The target is a DUF3310 domain-containing protein from Bifidobacteriaceae: MSTPEYYKYDDGETHFECFDISRYYSGDWARVIQYVFRWQKKGGVEDLEKALACAKDARGNGMTPHPIIKSHILRRTINKKLYILWTQDFSNASKVWKNIKMHYDATDEVIDALEEMIRGAK

The starting design is an 84-residue minibinder: GLEAIRRHLVAIRRLYPQLVAAYRAYKASGRRDKALKKRVFDVEEQLQHQLMRALTLIEAVGNGSDPDVREVLAYSDAQEGLGQ

Structure prediction before any mutation:
Amino acid sequence: MSTPEYYKYDDGETHFECFDISRYYSGDWARVIQYVFRWQKKGGVEDLEKALACAKDARGNGMTPHPIIKSHILRRTINKKLYILWTQDFSNASKVWKNIKMHYDATDEVIDALEEMIRGAK
Amino acid sequence: GLEAIRRHLVAIRRLYPQLVAAYRAYKASGRRDKALKKRVFDVEEQLQHQLMRALTLIEAVGNGSDPDVREVLAYSDAQEGLGQ
């Protein structure tokens, strides 16, 4: 079964799937990444609200938006993909991608970014 | 080329100690001081731009044995652990 189109990134030079990032995160953060990645092509604002719910659940459980792997090589590839999503403002979500990529303690900043995106989309 | 990578490396060398110091202060505050958190985030953002631009150039050059390239890669790996 092939990956749905709404989970693919392709700018003509770089190709990857959402799962190349999200499979390396805890359950809630994997879902945040997936919902934000796809929202403009699939669920719209409802996907952003689902992402927000997952981020709030992660906050309540003390889970930070960091991958659960130790490989430096693999982390560089994940970081490059997140940097692309950030700097291209992919899915109108640059603040989400930036905070997931850079900041160990960024849960509140991701929540704030999601709330801002929801307000802007309504 | 290598000259552009070197310019990013100069910036990385300046920013990395600032990030180390910012994280130490933030962690010493119990990770609760908002101004110290903002300082970490601001310095980290500047460093990430320099690192990612250098890494993109390194891919284009394809020279993993160059001492400057190795130093960039070492900084990239080292900064991954600062937030813990």

The site is mostly helical. Target Y83, W86 and M102 form a nonpolar middle bordered by K98 and K101, with H72 and the basic R75, R76 and K80 on one flank and the acidic D105 and E109 on the other. The binder lays helix 2 across the middle, meets the basic flank with helix 3, and reaches target D105 from helix 1 and the following loop. All structures and binding changes here are computed predictions, not measurements. Each variant is made from, and compared with, the best design so far, its parent.

Y26->N in helix 1 with Q48->K in helix 2 ranks worse than the start. The short asparagine gives up the tyrosine's hydrogen bond and packing with target D105. The lysine bonds to the backbone of target K101 and M102, but the pose shifts and binder K37 also lets go of D105, so a loosened acidic flank may explain the loss.

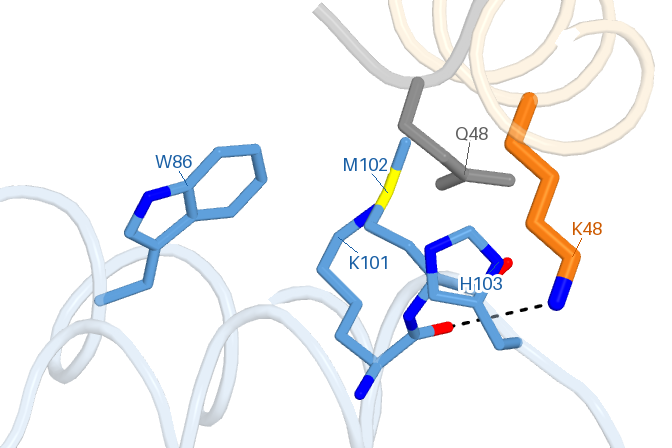
Q48->K, with the old side chain gray, the new one orange, and target W86, K101, M102 and H103 blue. Only one of the repeated predictions is pictured each time, with dashes for its possible hydrogen bonds; the text follows the consensus of the predictions, so the two can differ.

F41->L, E45->K and H49->K, all in helix 2, bring a large predicted loss. In the parent, F41 lies against target A106 and E109, E45 pairs with target K98, and H49 hydrogen-bonds to target Y83. The variant cannot be placed reliably. Turning the partner of K98 into another lysine is a plausible cause, though not an isolated one.

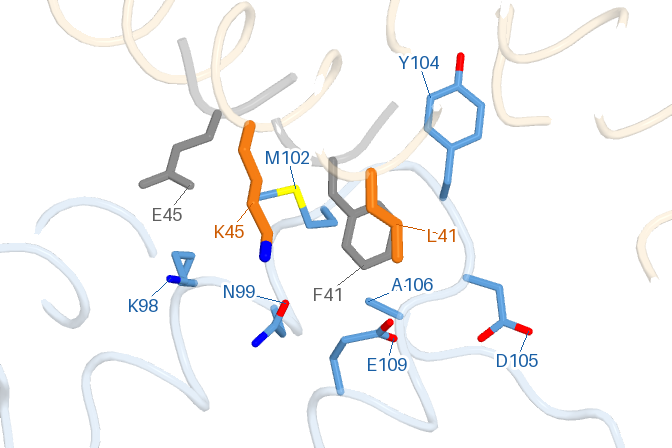
F41->L and E45->K beside target K98, M102, A106 and E109.

With Y26->W, H49->Q and E80->D, binding is predicted to weaken. The tryptophan only grazes target D105, and the glutamine loses the histidine's contacts with target Y83 and W86. In helix 3, the shorter acid gives up a salt bridge to target R75 and a hydrogen bond to N79, leaving a bond from its backbone to target H66.

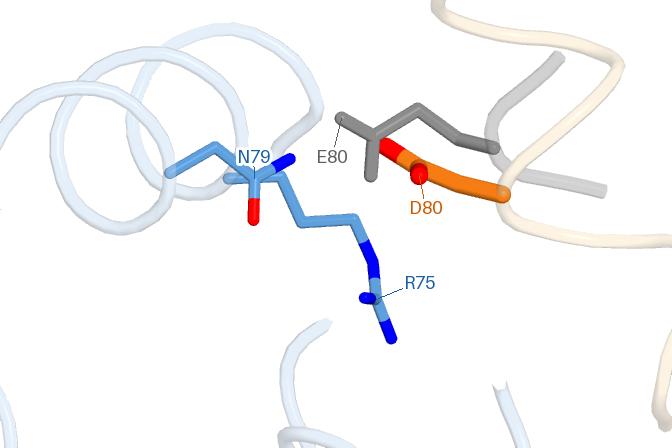
E80->D with target R75 and N79.

M52->E, E80->Y and G81->E together rank better. Position 52 trades methionine packing for a salt bridge to target K101. The tyrosine spreads over target H66, P67, I69, K70 and R75, hydrogen-bonding to the backbone there, while E81 pairs with target K70 where glycine made no lasting contact. The pose shifts, and either the added surface or the new charge pairs could be responsible. All three substitutions are carried forward.

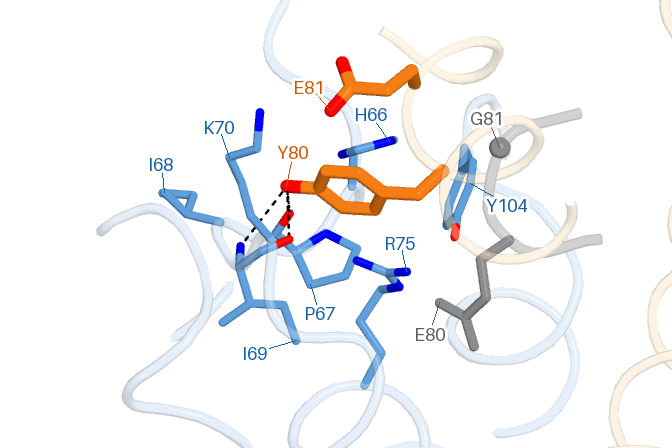
E80->Y and G81->E among target H66, P67, I69, K70 and R75.

F41->M, E59->M and Q84->L rank far worse than this new parent. M41 keeps target H103 and E109 but loses D105 and A106. M59, in helix 2, still touches target R76 but cannot replace the glutamate's salt bridges to R76 and K80. The terminal leucine meets target H66 as the glutamine did, which points toward the other two substitutions.

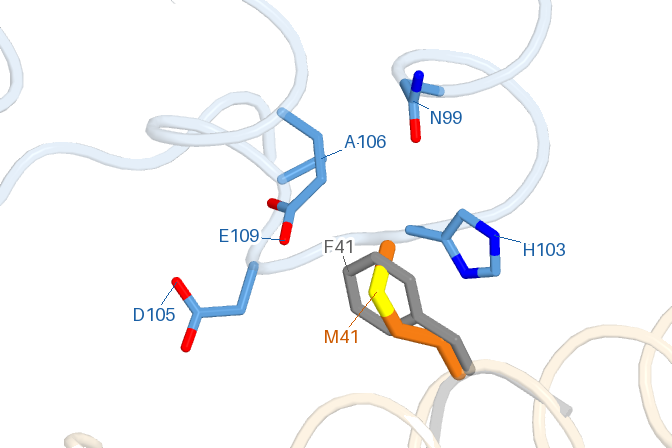
F41->M near target H103, D105, A106 and E109.

A large predicted loss follows R31->Y and K37->M, and the binder has no dependable placement. In the parent, loop residue R31 pairs with target D105, while K37 in helix 2 bonds to the D105 backbone and pairs with target E109. Both positive charges go at once, probably leaving the acidic flank poorly complemented.

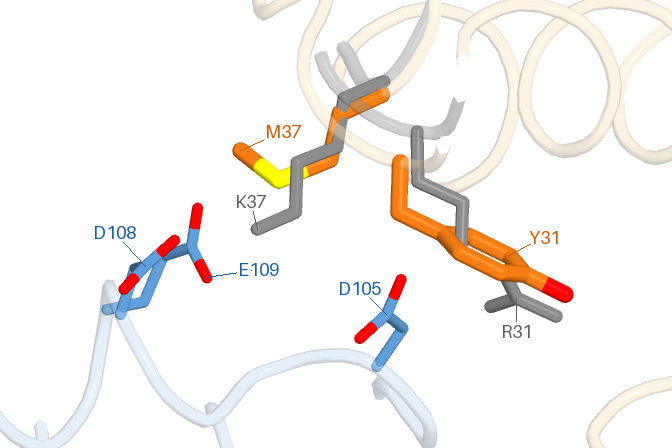
K37->M and R31->Y, overlaid on the earlier pose, with target D105, D108 and E109.

The variant with E44->D, R53->H and Y80->L is predicted to bind more tightly. In helix 2, position 44 moves from target H103 to M102, and H53 hydrogen-bonds to target Y83 where arginine had no stable partner. The leucine leaves the tyrosine's site around target P67 and rests against H72 and R75. As the pose shifts, binder E45 and Q48 settle against target W86, so the gain may reflect better seating overall. This becomes the parent.

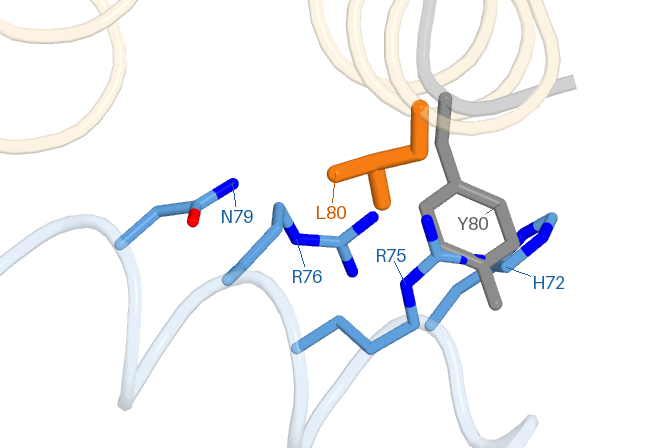
Y80->L, with the old binder overlaid on the new pose, beside target H72, R75, R76 and N79.

R31->L, K37->R and F41->H rank far worse, with no trustworthy model of the complex. Leucine cannot keep the salt bridge to target D105, and histidine puts a smaller, more polar ring where F41 covered target M102, A106 and E109. Keeping a positive charge at 37 is not enough in this combination.

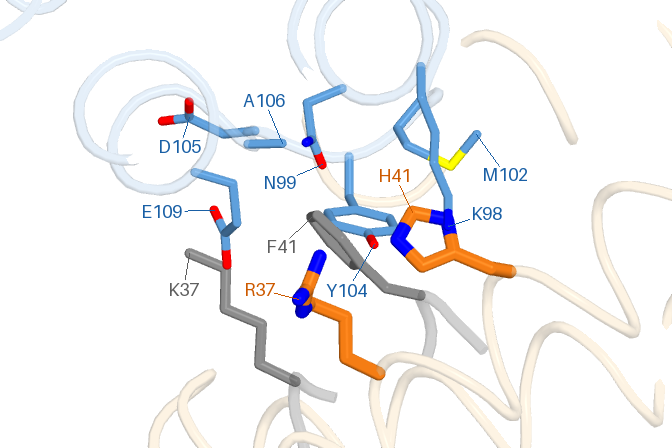
F41->H and K37->R facing target M102, D105, A106 and E109.

K37->D, E59->M and L80->I are predicted to weaken binding greatly. The pose is uncertain, but the parent suggests why: an acid replaces the lysine facing target D105 and E109, and target K80 loses its acidic partner. Isoleucine also changes the shape presented to target H72 and R75, at unknown cost.

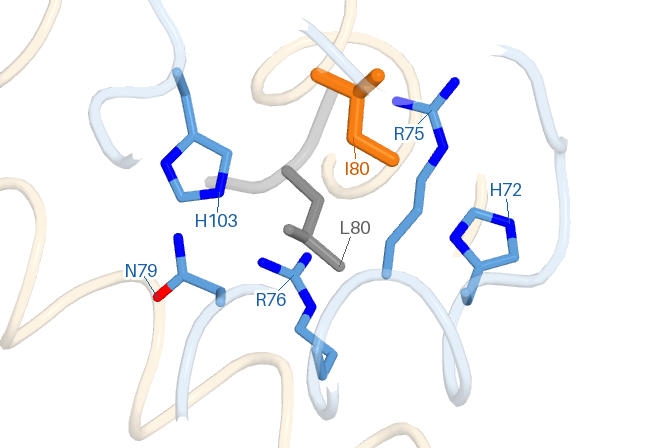
L80->I amid target H72, R75, R76 and N79.

F41->I with E45->D gives a large predicted loss and no settled binding mode. Both substitutions preserve general character, so geometry is the likely issue. Isoleucine lacks the flat ring that lay against target M102 and A106, and aspartate may be too short to lie along target W86 and reach K98.

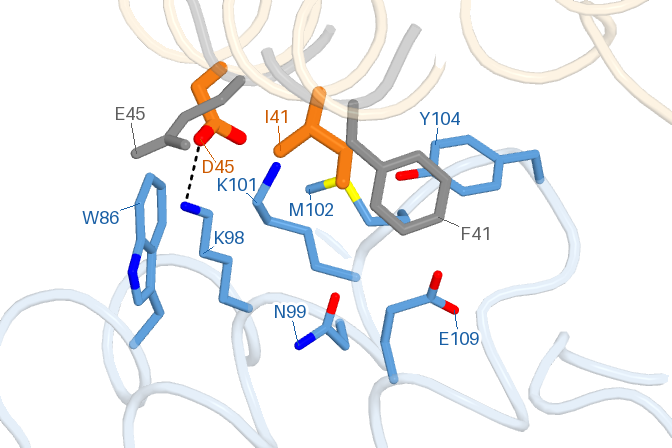
F41->I and E45->D with target W86, K98, M102 and E109.

E59->P and D77->E rank far below the parent. Proline removes the salt bridge to target K80 and may distort helix 2. In helix 3, D77 hydrogen-bonded to target H72 and paired with R76, whereas the longer glutamate only brushes H72. The binder shifts, and its L80 slides off H72 as well.

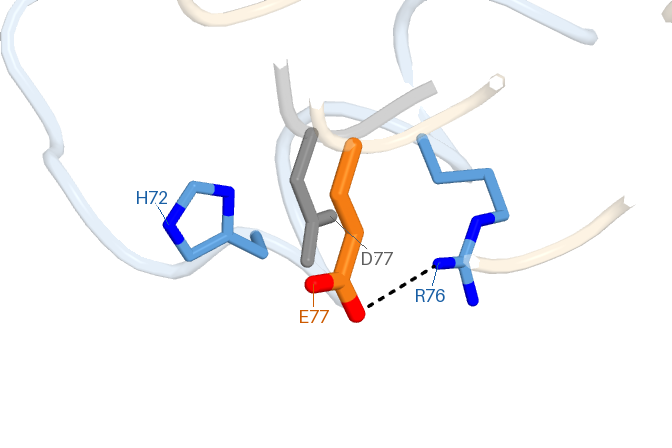
D77->E beside target H72 and R76.

For F41->R, E52->K and L82->Q, predicted binding is much weaker and the placement unreliable. Arginine brings charge to the phenylalanine's largely nonpolar contact, and lysine at 52 would be expected to repel target K101. L82, in helix 3, hardly met target Y104, so its contacts explain little.

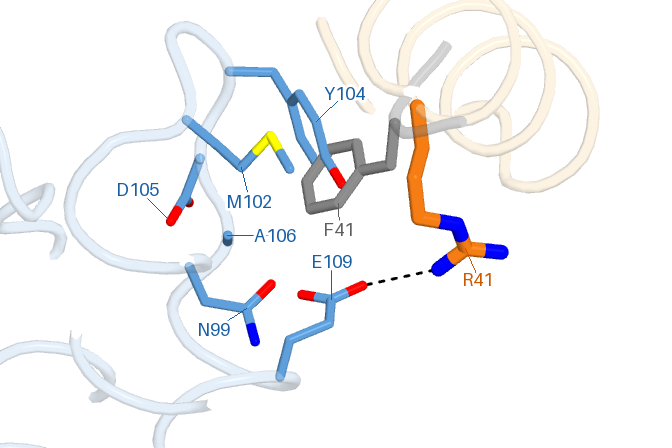
F41->R near target M102, D105, A106 and E109.

Combining F41->W, L80->Q and E81->H ranks far worse and leaves the pose unresolved. Tryptophan may be too bulky for the space by target M102 and A106. On helix 3, a polar amide replaces the leucine against target H72 and R75, and histidine removes the acid that, in this parent, pairs with R75.

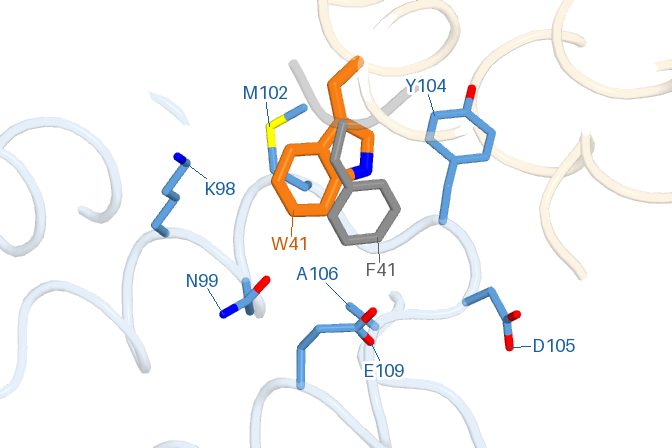
F41->W among target M102, Y104, A106 and E109.

K37->R, E52->R and H53->Y produce a large predicted loss, again without a credible pose. Arginine at 52 reverses the charge facing target K101, which seems the likeliest problem. The larger side chains at 37 and 53 could also disturb the parent's hydrogen bonds to target D105 and Y83.

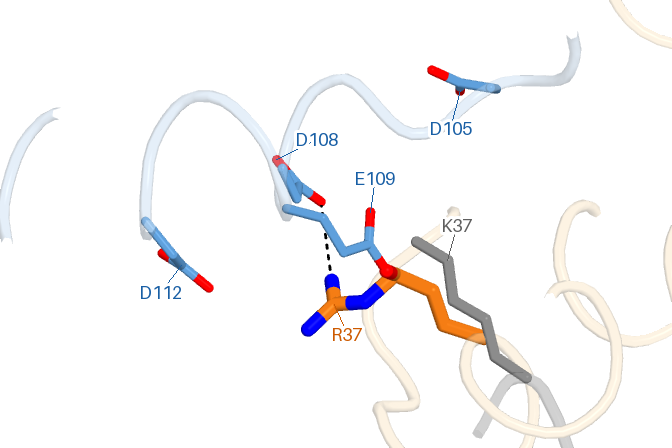
K37->R with target D105, D108, E109 and D112.

V10->A with D44->W yields a predicted gain. The aspartate touched only target M102, while the tryptophan lies against W86, K98, K101 and M102. A broad indole suits this surface of aromatic ring, methionine and lysine methylenes. Position 10, in helix 1, has no lasting target contact before or after, so W44 is the probable source, although it is not tested alone. Both substitutions are kept.

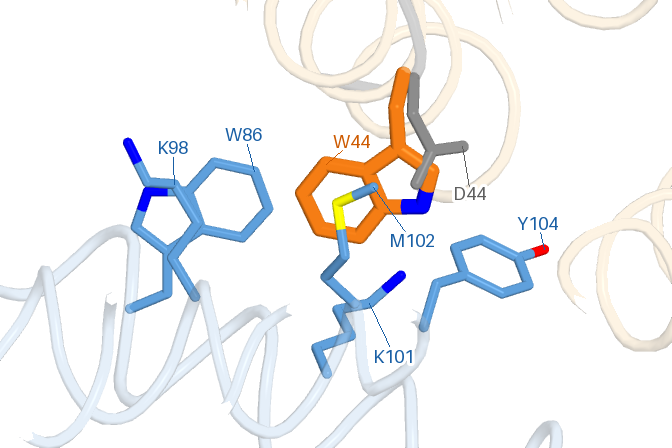
D44->W among target W86, K98, K101 and M102.

Against that parent, E45->L and E59->D rank far worse, and the binder cannot be positioned with any certainty. Leucine might still cover target W86 but cannot pair with K98. Aspartate keeps the charge at 59 yet may fall short of target K80.

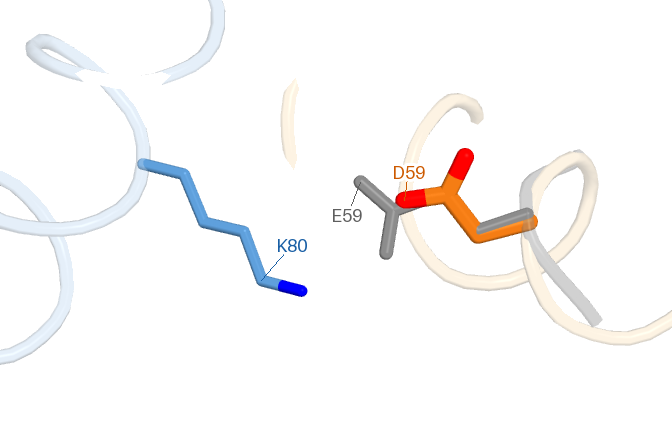
E59->D, overlaid on the earlier pose, with target K80.

The variant carrying E52->Q, L73->E and E81->G is predicted to bind more weakly. Glutamine stays against target Y83 but loses the salt bridge to K101, and glycine gives up target H72 and R75. In helix 3, E73 adds a salt bridge to target R76, which the leucine simply leaned against. That apparently does not compensate, especially as binder D77 and L80 also lose interactions with H72.

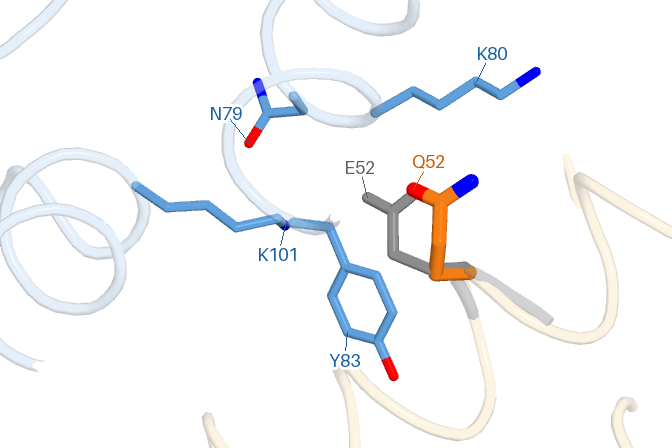
E52->Q beside target N79, K80, Y83 and K101.

Predicted binding falls sharply with Y23->P, K37->I and E81->A, and no reliable complex emerges. In the parent, Y23 and K37 both hydrogen-bond to target D105, while E81 holds target H72 and R75. The substitutions strip polar groups from both ends of the interface, and proline may also disrupt helix 1.

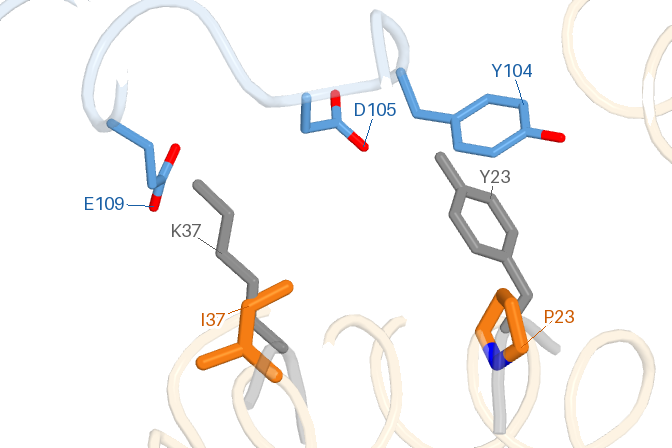
K37->I and Y23->P, overlaid on the earlier pose, with target Y104, D105 and E109.

K37->S and L73->M rank far worse, with the pose in doubt. Methionine could plausibly take the leucine's place against target R76. Suspicion falls more on serine, which is uncharged and probably too short to link the target's D105 backbone and E109 as lysine did.

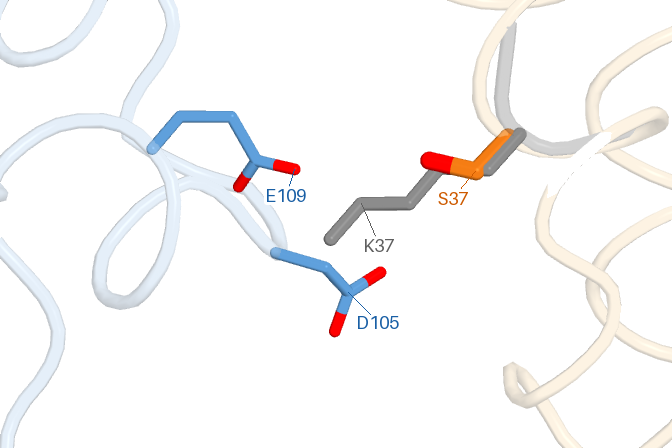
K37->S, overlaid on the earlier pose, with target D105 and E109.

The best design carries V10->A, E44->W, M52->E, R53->H, E80->L and G81->E relative to the start. It ranks far better than the start and has a confidently predicted interface.

Its sequence is: GLEAIRRHLAAIRRLYPQLVAAYRAYKASGRRDKALKKRVFDVWEQLQHQLEHALTLIEAVGNGSDPDVREVLAYSDAQLELGQ

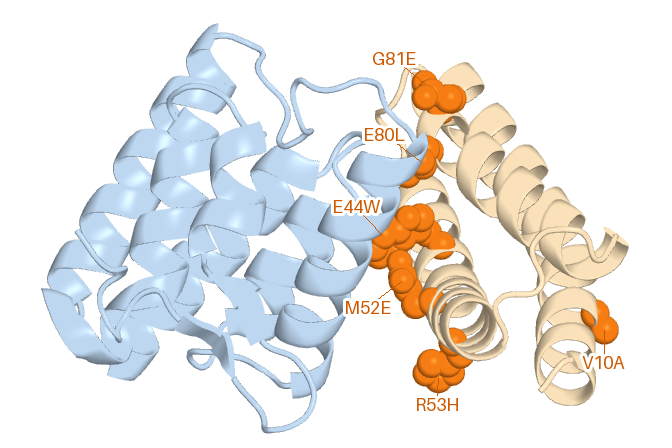
The whole final complex, with the target pale blue, the binder pale orange and side chains that differ from the start as orange spheres.

The predictions favor a binder that covers the middle of this site with aromatic rings and matches the charges around it. Since substitutions always came in groups, each position's preference is an inference. In the middle, the favored set is tryptophan at 44 against target W86 and M102, phenylalanine at 41 against target M102 and A106, and Q48 and H49 hydrogen-bonding to target K101 and Y83. Glutamates at 45 and 52 pair with target K98 and K101.

On the acidic flank, target D105 and E109 are best met by binder K37 and R31, supported by Y23 and Y26. The basic flank calls for acids, with binder E59, D77 and E81 pairing with target K80, R76 and R75 respectively, and leucines at 55, 73 and 80 lying along the arginines.

The predictions argue against positive charge at 45 or 52, removing the flanking salt bridges, and proline in the helices. Even conservative swaps deserve caution, since every variant that replaces binder K37, F41, E45 or E59 ranks far worse.